# Mutations in a minibinder against a bacterial HIT family protein

The target was a bacterial HIT family protein.

Target sequence: MVSDETGNRACGICSIIERIRGGTFLDCVAELPRSWLTLGDAQFYRGYCVLLAKRHVTELHAMPRGEAHELLDEILAVGRTLAEVLKPLKLNYECLGNQEPHVHWHIFPRYLDDPMRFVPVWQRPEAERKVPLEYSVRAGLIAAIRSGLIRRIPTTRIG

Starting binder sequence: GVELTKENAFPVLFYDKYIDEKTGKIKKALLFNIIYFEDGKLKFLTIQMNLGEKEKTIKAIEDLIKKYGDIFPDVKKELEEILEKLKNE

A model of the two together, with the target as the first chain:
Amino acid sequence: MVSDETGNRACGICSIIERIRGGTFLDCVAELPRSWLTLGDAQFYRGYCVLLAKRHVTELHAMPRGEAHELLDEILAVGRTLAEVLKPLKLNYECLGNQEPHVHWHIFPRYLDDPMRFVPVWQRPEAERKVPLEYSVRAGLIAAIRSGLIRRIPTTRIG
Amino acid sequence: GVELTKENAFPVLFYDKYIDEKTGKIKKALLFNIIYFEDGKLKFLTIQMNLGEKEKTIKAIEDLIKKYGDIFPDVKKELEEILEKLKNE
Repeated sequence: MVSDETGNRACGICSIIERIRGGTFLDCVAELPRSWLTLGDAQFYRGYCVLLAKRHVTELHAMPRGEAHELLDEILAVGRTLAEVLKPLKLNYECLGNQEPHVHWHIFPRYLDDPMRFVPVWQRPEAERKVPLEYSVRAGLIAAIRSGLIRRIPTTRIG
Repeated sequence: GVELTKENAFPVLFYDKYIDEKTGKIKKALLFNIIYFEDGKLKFLTIQMNLGEKEKTIKAIEDLIKKYGDIFPDVKKELEEILEKLKNE
């Protein structure tokens, strides 16, 4: 039996979604039709986002086909927004899930001034990745991403 | 510094809150951020306007329109709307 997201306390991402809906998760950027976009904690890669599928599924190929296509469209819209706002050298899109299987995507901007830009993000030690953004920088980044998403997906919700 | 253009910069205008160090009270602000590149590095310019200081905020908005309005016409439109409201209060 598959628990709905309100009853599945074993899933960390369902728990995050619960907190977003309750107004207690401060890193939420936007709600999209099939996903929640959040700001990730590893802001050494400035603009790093985590896109959370609303449906609790533990494999990408287990999503209903039409829903999976809509999710990909949302990922592409996020990518176009990050490219416009941040002008990274590259975006890395990672759907891994070894520790938290609920389908989610890490979207990491990669920049020319990073000498480790050619290797996976996870080769950088965790302590180096988890760099906080100054408050006004963080707020401006969230606002810029929201602006780009609203233009590309008019049904984007930010409140 | 670098000359900002539509091609090398992304502006955003938004409202936020801050704590006034003198009074400890939460105040409202209008923030203008420009995200831009300089020598391959991502940089941020932030201008914070305290909405409780009406005349200073009007002046700051007018200066932003003068300096950046032709570069960023969508932001110019937003700033002009805010300016009109402030002048009519």

All structures and outcomes were computed rather than measured, with each change in binding reflecting how a structure prediction model scored that variant's interface.

## Trial 1: p.Leu42Trp

The binder's Leu42, on strand 3, rested against target Arg46 and Leu86. Replacing it with tryptophan was predicted to diminish binding. No reliable binding mode emerged, possibly because the indole was too bulky for this site.

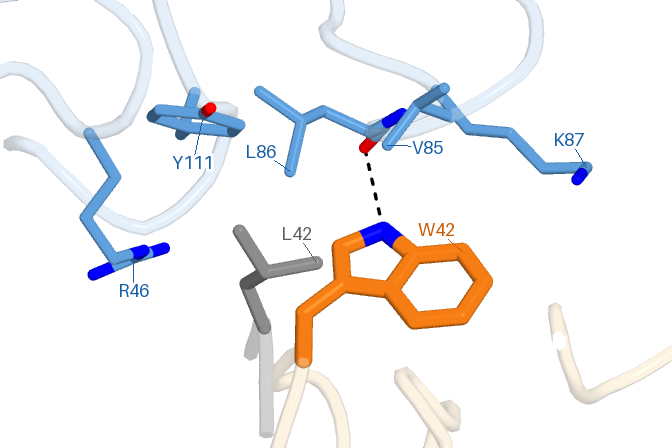
The p.Leu42Trp mutation, with the old side chain gray, the new one orange, and target Arg46, Leu86 and Tyr111 among the residues in blue. Each close-up shows one of several predicted models, with close polar atoms joined by dashes; only those that persist from model to model count as bonds in the text.

## Trial 2: p.Lys17Glu, p.Ile35Leu, p.Leu42Gln, p.Phe44Leu

Besides Leu42, this trial altered Phe44, which lay against target Val137, and two marginal residues: Lys17, by target Tyr135, and Ile35, by target Val85, Leu86 and Ala144. The variant was inferior by the score and could not be placed with confidence. A polar glutamine and a smaller residue at 44 may have eroded hydrophobic contact, although neither was tested alone.

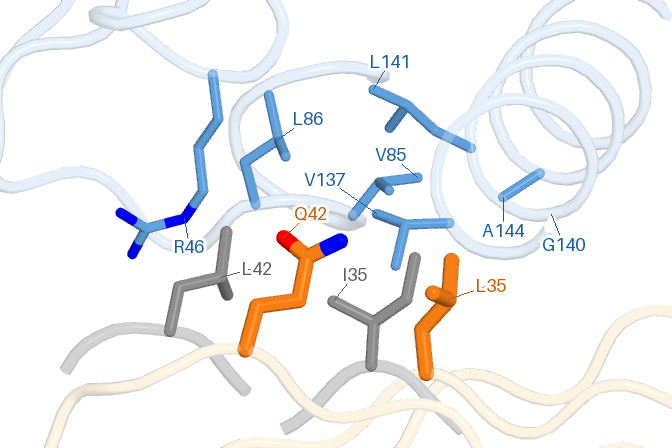
Binder p.Leu42Gln and p.Ile35Leu near target Arg46, Val85, Leu86 and Ala144.

## Trial 3: p.Phe10Leu, p.Phe14Tyr, p.Ile35Glu, p.Lys41Glu

On strand 1, Phe10 contacted target Glu84, Val85 and Ala144, and Phe14 covered target Ala139, Gly140 and Ala143. Ile35 was marginal, and Lys41 grazed target Asp113. Mutating them together was computed to be unfavorable. The complex was uncertain, but losing the ring at 10 or putting a charge near nonpolar surface at 35 could have been responsible.

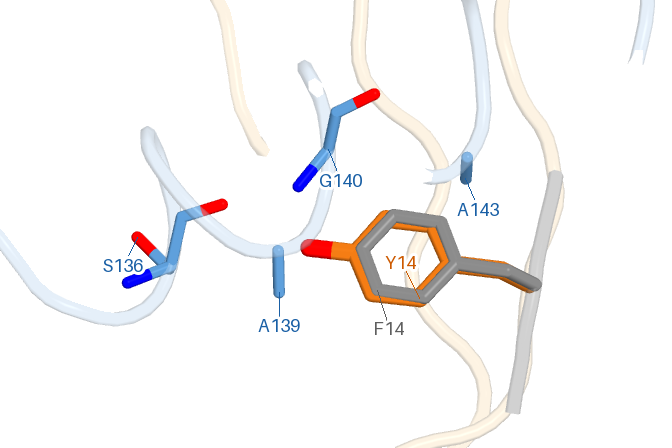
Binder p.Phe14Tyr, overlaid on the parent's pose, beside target Ala139, Gly140 and Ala143.

## Trial 4: p.Phe10Asp

Here aspartate alone replaced the ring that met target Glu84, Val85 and Ala144. The result was a predicted loss, with no dependable pose. Aspartate probably gave up nonpolar contact while bringing a like charge toward target Glu84.

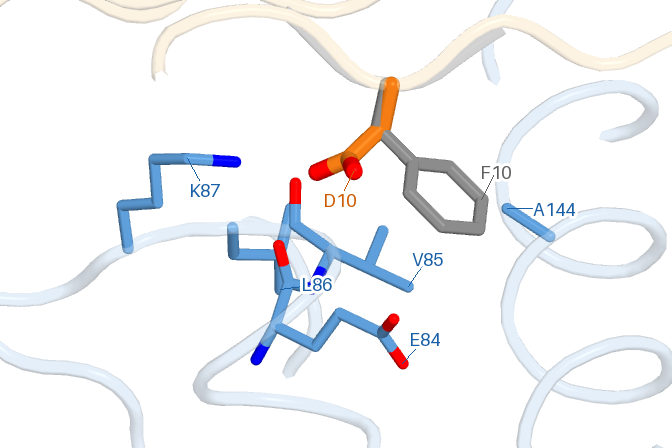
Binder p.Phe10Asp, overlaid on the parent's pose, with target Glu84, Val85 and Ala144.

## Trial 5: p.Glu7Asp, p.Phe10Glu, p.Phe37Lys, p.Ile65Leu

Phe10 changed along with Phe37, a strand 2 residue lying against target Leu86 and Lys87. Loop residue Glu7 brushed target Lys87, and Ile65 in helix 1 had no steady partner on the target. The combination was predicted to be harmful. Its placement was unresolved, though an acid at position 10 was again a plausible cause.

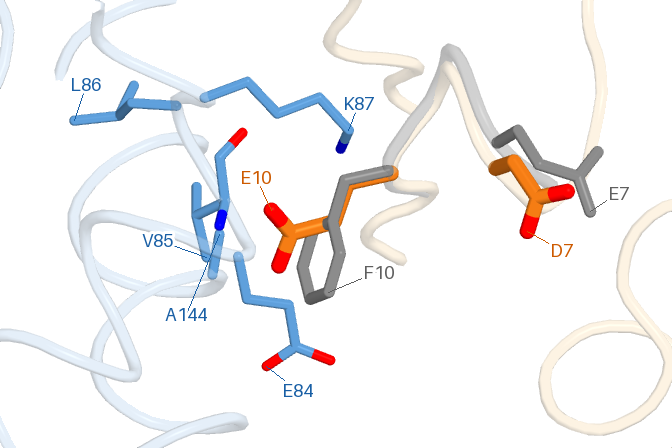
Binder p.Phe10Glu and p.Glu7Asp, overlaid on the parent's pose, near target Glu84, Val85 and Lys87.

## Trial 6: p.Phe10Tyr, p.Phe37Lys

The same two phenylalanines were mutated, Phe10 beside target Glu84, Val85 and Ala144, and Phe37 beside target Leu86 and Lys87. This pair was predicted to boost binding, and the variant replaced the starting design as the parent sequence.

Tyr10 kept the ring's contacts and added a hydrogen bond to target Arg151. Lys37 hydrogen-bonded to the backbone of target Lys87, and the binder's Asn33 to that of target Ser136. Adding polar bonds while retaining the ring probably helped, but the two mutations' contributions were not separated.

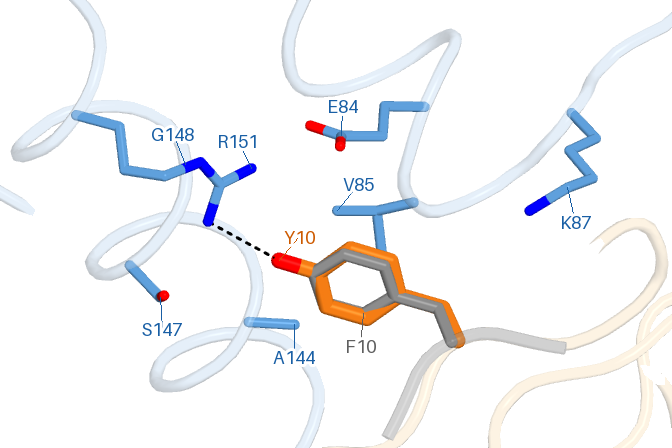
Binder p.Phe10Tyr among target Glu84, Val85, Ala144 and Arg151.

## Trial 7: p.Asn33Met

Asn33, on strand 2, sat against target Gly140 while bonding to the backbone of target Ser136. Methionine brought a large predicted gain and was carried forward.

Met33 lost the hydrogen bond but stayed against target Gly140, and the binder's Gly40 gained a backbone-to-backbone hydrogen bond with target Asp113. Glycine leaves a helix surface open, and a flexible nonpolar side chain may have covered that patch better than an amide, which is costly to strip of water.

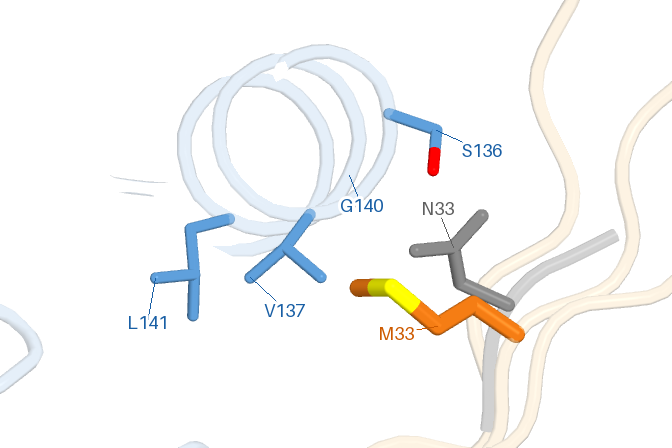
Binder p.Asn33Met facing target Ser136, Val137, Gly140 and Leu141.

## Trial 8: p.Glu7Tyr, p.Phe14Tyr, p.Leu31Lys, p.Leu42Ile

Glu7 and Leu31 only skimmed target Lys87 and Ser136, respectively, and Phe14 covered target Ala139, Gly140 and Ala143. Leu42 contacted target Arg46, Leu86 and Tyr111, with a backbone hydrogen bond to the arginine. Superior by the score, the variant became the parent sequence.

Tyr14 and Ile42 preserved their predecessors' packing, though the bond to target Arg46 disappeared. Tyr7 remained peripheral, and Lys31 made no lasting contact. Elsewhere in the binder, Thr46 gained a hydrogen bond to the backbone of target Ser136, while Asp16 left target Tyr135 and Phe44 left target Leu141. The sheet may have settled more favorably, but no single mutation could be credited.

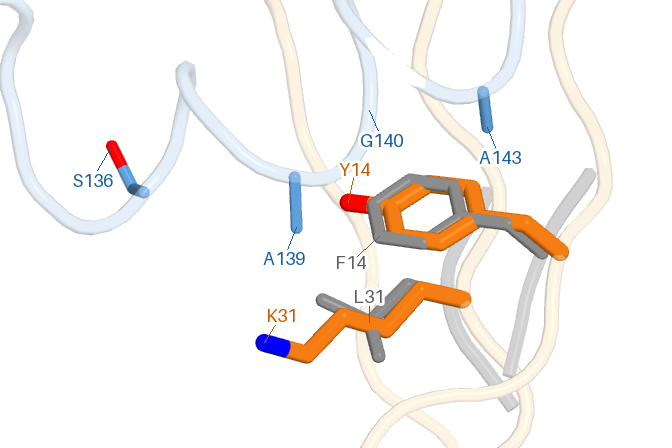
Binder p.Phe14Tyr and p.Leu31Lys with target Ser136, Ala139, Gly140 and Ala143.

## Trial 9: p.Met49Leu, p.Glu81Lys

Neither Met49, on strand 3, nor Glu81, in helix 2, consistently touched the target. Their replacement was computed to be unfavorable. Thr46 lost its bond to target Ser136, while Tyr14 bonded to that residue's backbone, Lys17 made a backbone bond with target Tyr135, and Lys37 reached target Tyr111. These mixed shifts did not clearly explain the result.

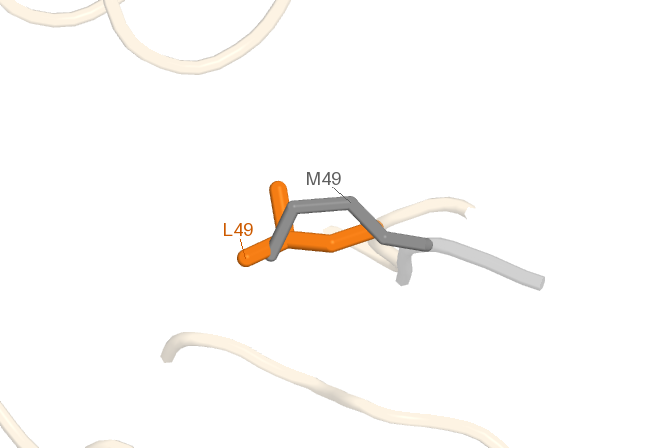
Binder p.Met49Leu, with no target residue close enough to draw.

## Trial 10: p.Tyr7Ala, p.Ala9Ile, p.Met33Arg, p.Lys37Tyr

Tyr7 and Ala9 lay at the edge of target Lys87, Lys37 bonded to its backbone, and Met33 covered target Gly140. Mutating all four was predicted to diminish binding greatly, and no trustworthy complex formed. Arginine may have been ill-suited to the patch that methionine covered, and tyrosine may not have reproduced the lysine's hydrogen bond.

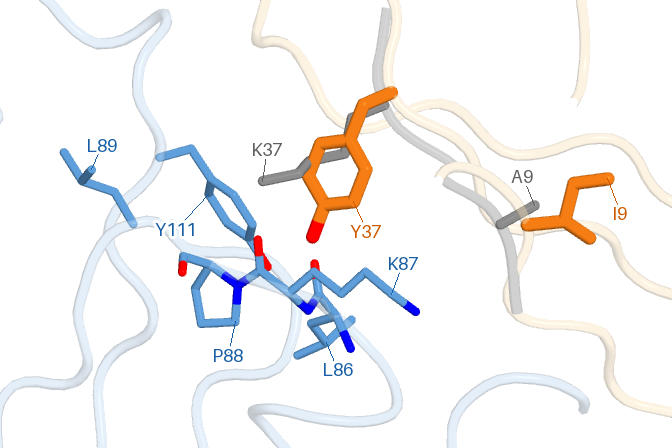
Binder p.Lys37Tyr and p.Ala9Ile, overlaid on the parent's pose, near target Leu86, Lys87 and Tyr111.

## Trial 11: p.Met49Leu, p.Lys66Glu

Like Met49, Lys66 in helix 1 had no regular contact with the target. Changing both was predicted to be harmless but offered no advantage, so the parent sequence stayed. Neither new residue engaged the target, consistent with tolerant positions outside the interface.

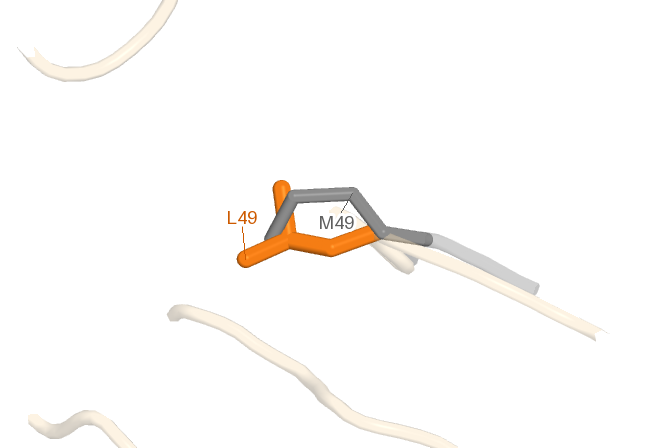
The site of p.Met49Leu, too far from the target for any of its residues to appear.

## Trial 12: p.Lys66Glu, p.Glu81Lys

This trial combined the charge reversals at Lys66 and Glu81, both helical residues outside the interface. A large predicted loss followed. Neither replacement contacted the target steadily, yet Thr46 again lost its bond to target Ser136. Comparison with trials 9 and 11 suggested an indirect effect of p.Glu81Lys, although it was never tested alone and the contacts revealed no mechanism.

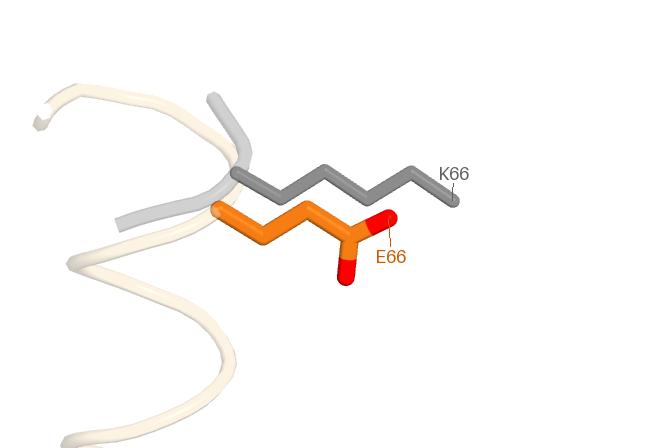
Binder p.Lys66Glu, with no target residue within drawing range.

## Trial 13: p.Ala9Ser, p.Tyr10Glu, p.Met33Gly, p.Gly40Asp

Ala9 was peripheral, but Tyr10 bonded to target Arg151, Met33 covered target Gly140, and Gly40 paired with the backbone of target Asp113. The variant was far inferior by the score. It adopted a different pose, with Glu10 against target Lys87 and the other new residues out of steady contact. Removing several anchors at once probably undid the original arrangement.

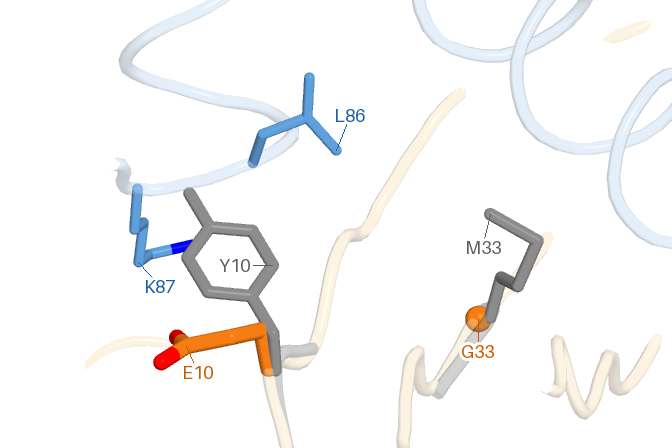
Binder p.Tyr10Glu and p.Met33Gly with target Leu86 and Lys87, the old binder overlaid on the new pose.

## Trial 14: p.Tyr10Phe, p.Ile42Met

Tyr10, the partner of target Arg151, reverted to phenylalanine, and methionine replaced Ile42 against target Arg46, Leu86 and Tyr111. The pair was computed to be strongly unfavorable.

Both positions kept their packing partners, and Met42 made a backbone hydrogen bond with target Arg46. However, the bond to target Arg151 vanished, as did those from Gly40 to target Asp113 and from Thr46 to target Ser136. The tyrosine hydroxyl, the more rigid isoleucine, or both may have held the binder in register.

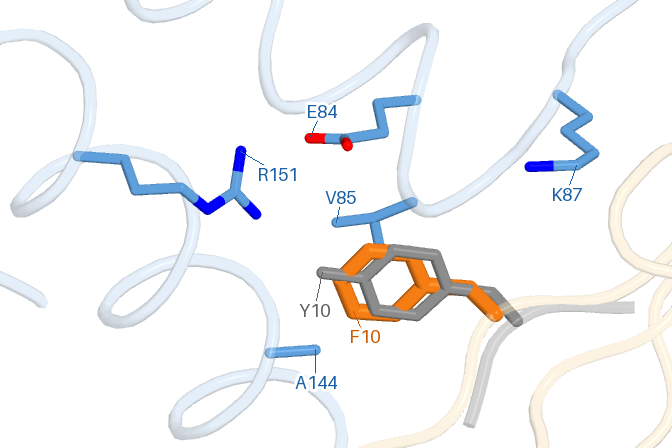
Binder p.Tyr10Phe beside target Glu84, Val85, Ala144 and Arg151.

## Trial 15: p.Tyr10Lys, p.Ile35Phe

Tyr10 was mutated together with Ile35, which lightly touched target Val85, Leu86, Leu141 and Ala144. This was predicted to be very harmful, and the binder found no convincing position. Lysine may have been repelled by target Arg151, and phenylalanine may have overfilled the space at 35.

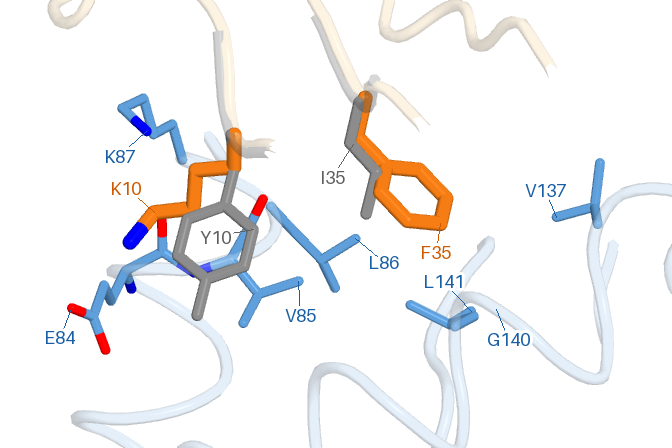
Binder p.Ile35Phe and p.Tyr10Lys, overlaid on the parent's pose, near target Glu84, Val85, Leu86 and Leu141.

## Trial 16: p.Tyr10His, p.Tyr14Leu, p.Gly40Met, p.Ile42Leu

All four residues engaged the target: Tyr10 at its Val85 and Arg151, Tyr14 around its Gly140, Gly40 at its Asp113, and Ile42 around its Leu86. The mutations produced a large predicted loss and left the pose undetermined. Smaller side chains at 10 and 14 may have covered less surface, and the loop may have needed glycine's flexibility.

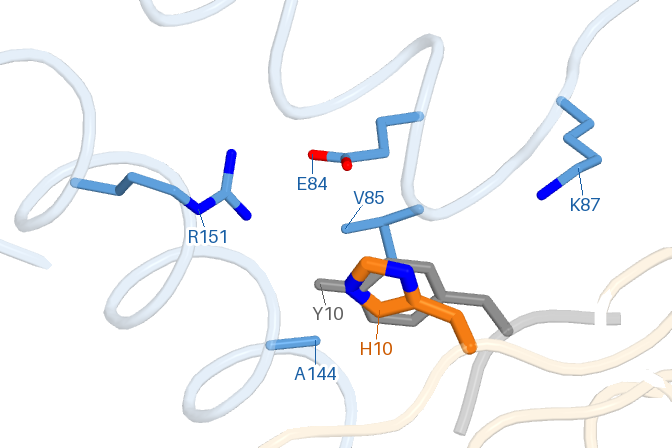
Binder p.Tyr10His with target Glu84, Val85, Ala144 and Arg151.

## The final design and what the target favored

The best design came from trial 8 and was far superior to the start by the score, with a confidently predicted interface. It carried p.Glu7Tyr, p.Phe10Tyr, p.Phe14Tyr, p.Leu31Lys, p.Asn33Met, p.Phe37Lys and p.Leu42Ile.

Final binder sequence: GVELTKYNAYPVLYYDKYIDEKTGKIKKALKFMIIYKEDGKIKFLTIQMNLGEKEKTIKAIEDLIKKYGDIFPDVKKELEEILEKLKNE

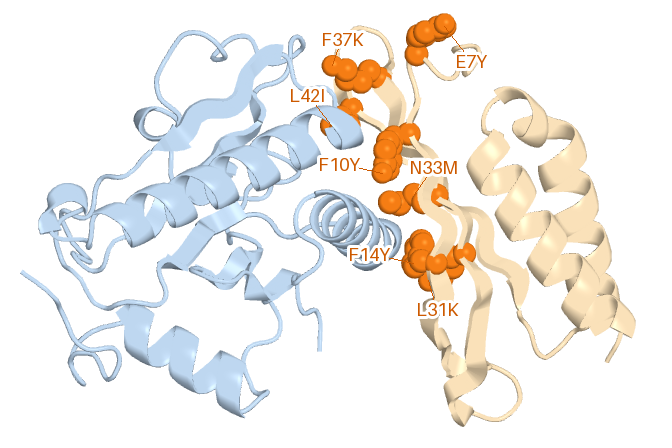
The final complex, with the target pale blue, the binder pale orange, and side chains that differ from the start as orange spheres.

The predictions favored a binder sheet with a largely nonpolar face. Tyrosine suited position 10, where it met target Glu84, Val85 and Ala144 and bonded to target Arg151. Methionine at 33, over target Gly140, gave the clearest individual gain. Val12 and an aromatic residue at 14 covered the small side chains of the same target helix. A branched aliphatic residue at 42 fitted against target Arg46, Leu86 and Tyr111, while Phe44 met target Arg46 and Val137.

Around this face, the favored design hydrogen-bonded to the target's backbone: Lys37 to target Lys87, Gly40 to target Asp113, and Thr46 to target Ser136. The predictions argued most directly against aspartate at 10 and tryptophan at 42. With less certainty, because the mutations came in groups, they also disfavored other charged residues at 10, arginine or glycine at 33, charge or bulk at 35, replacement of Gly40, and lysine at 81.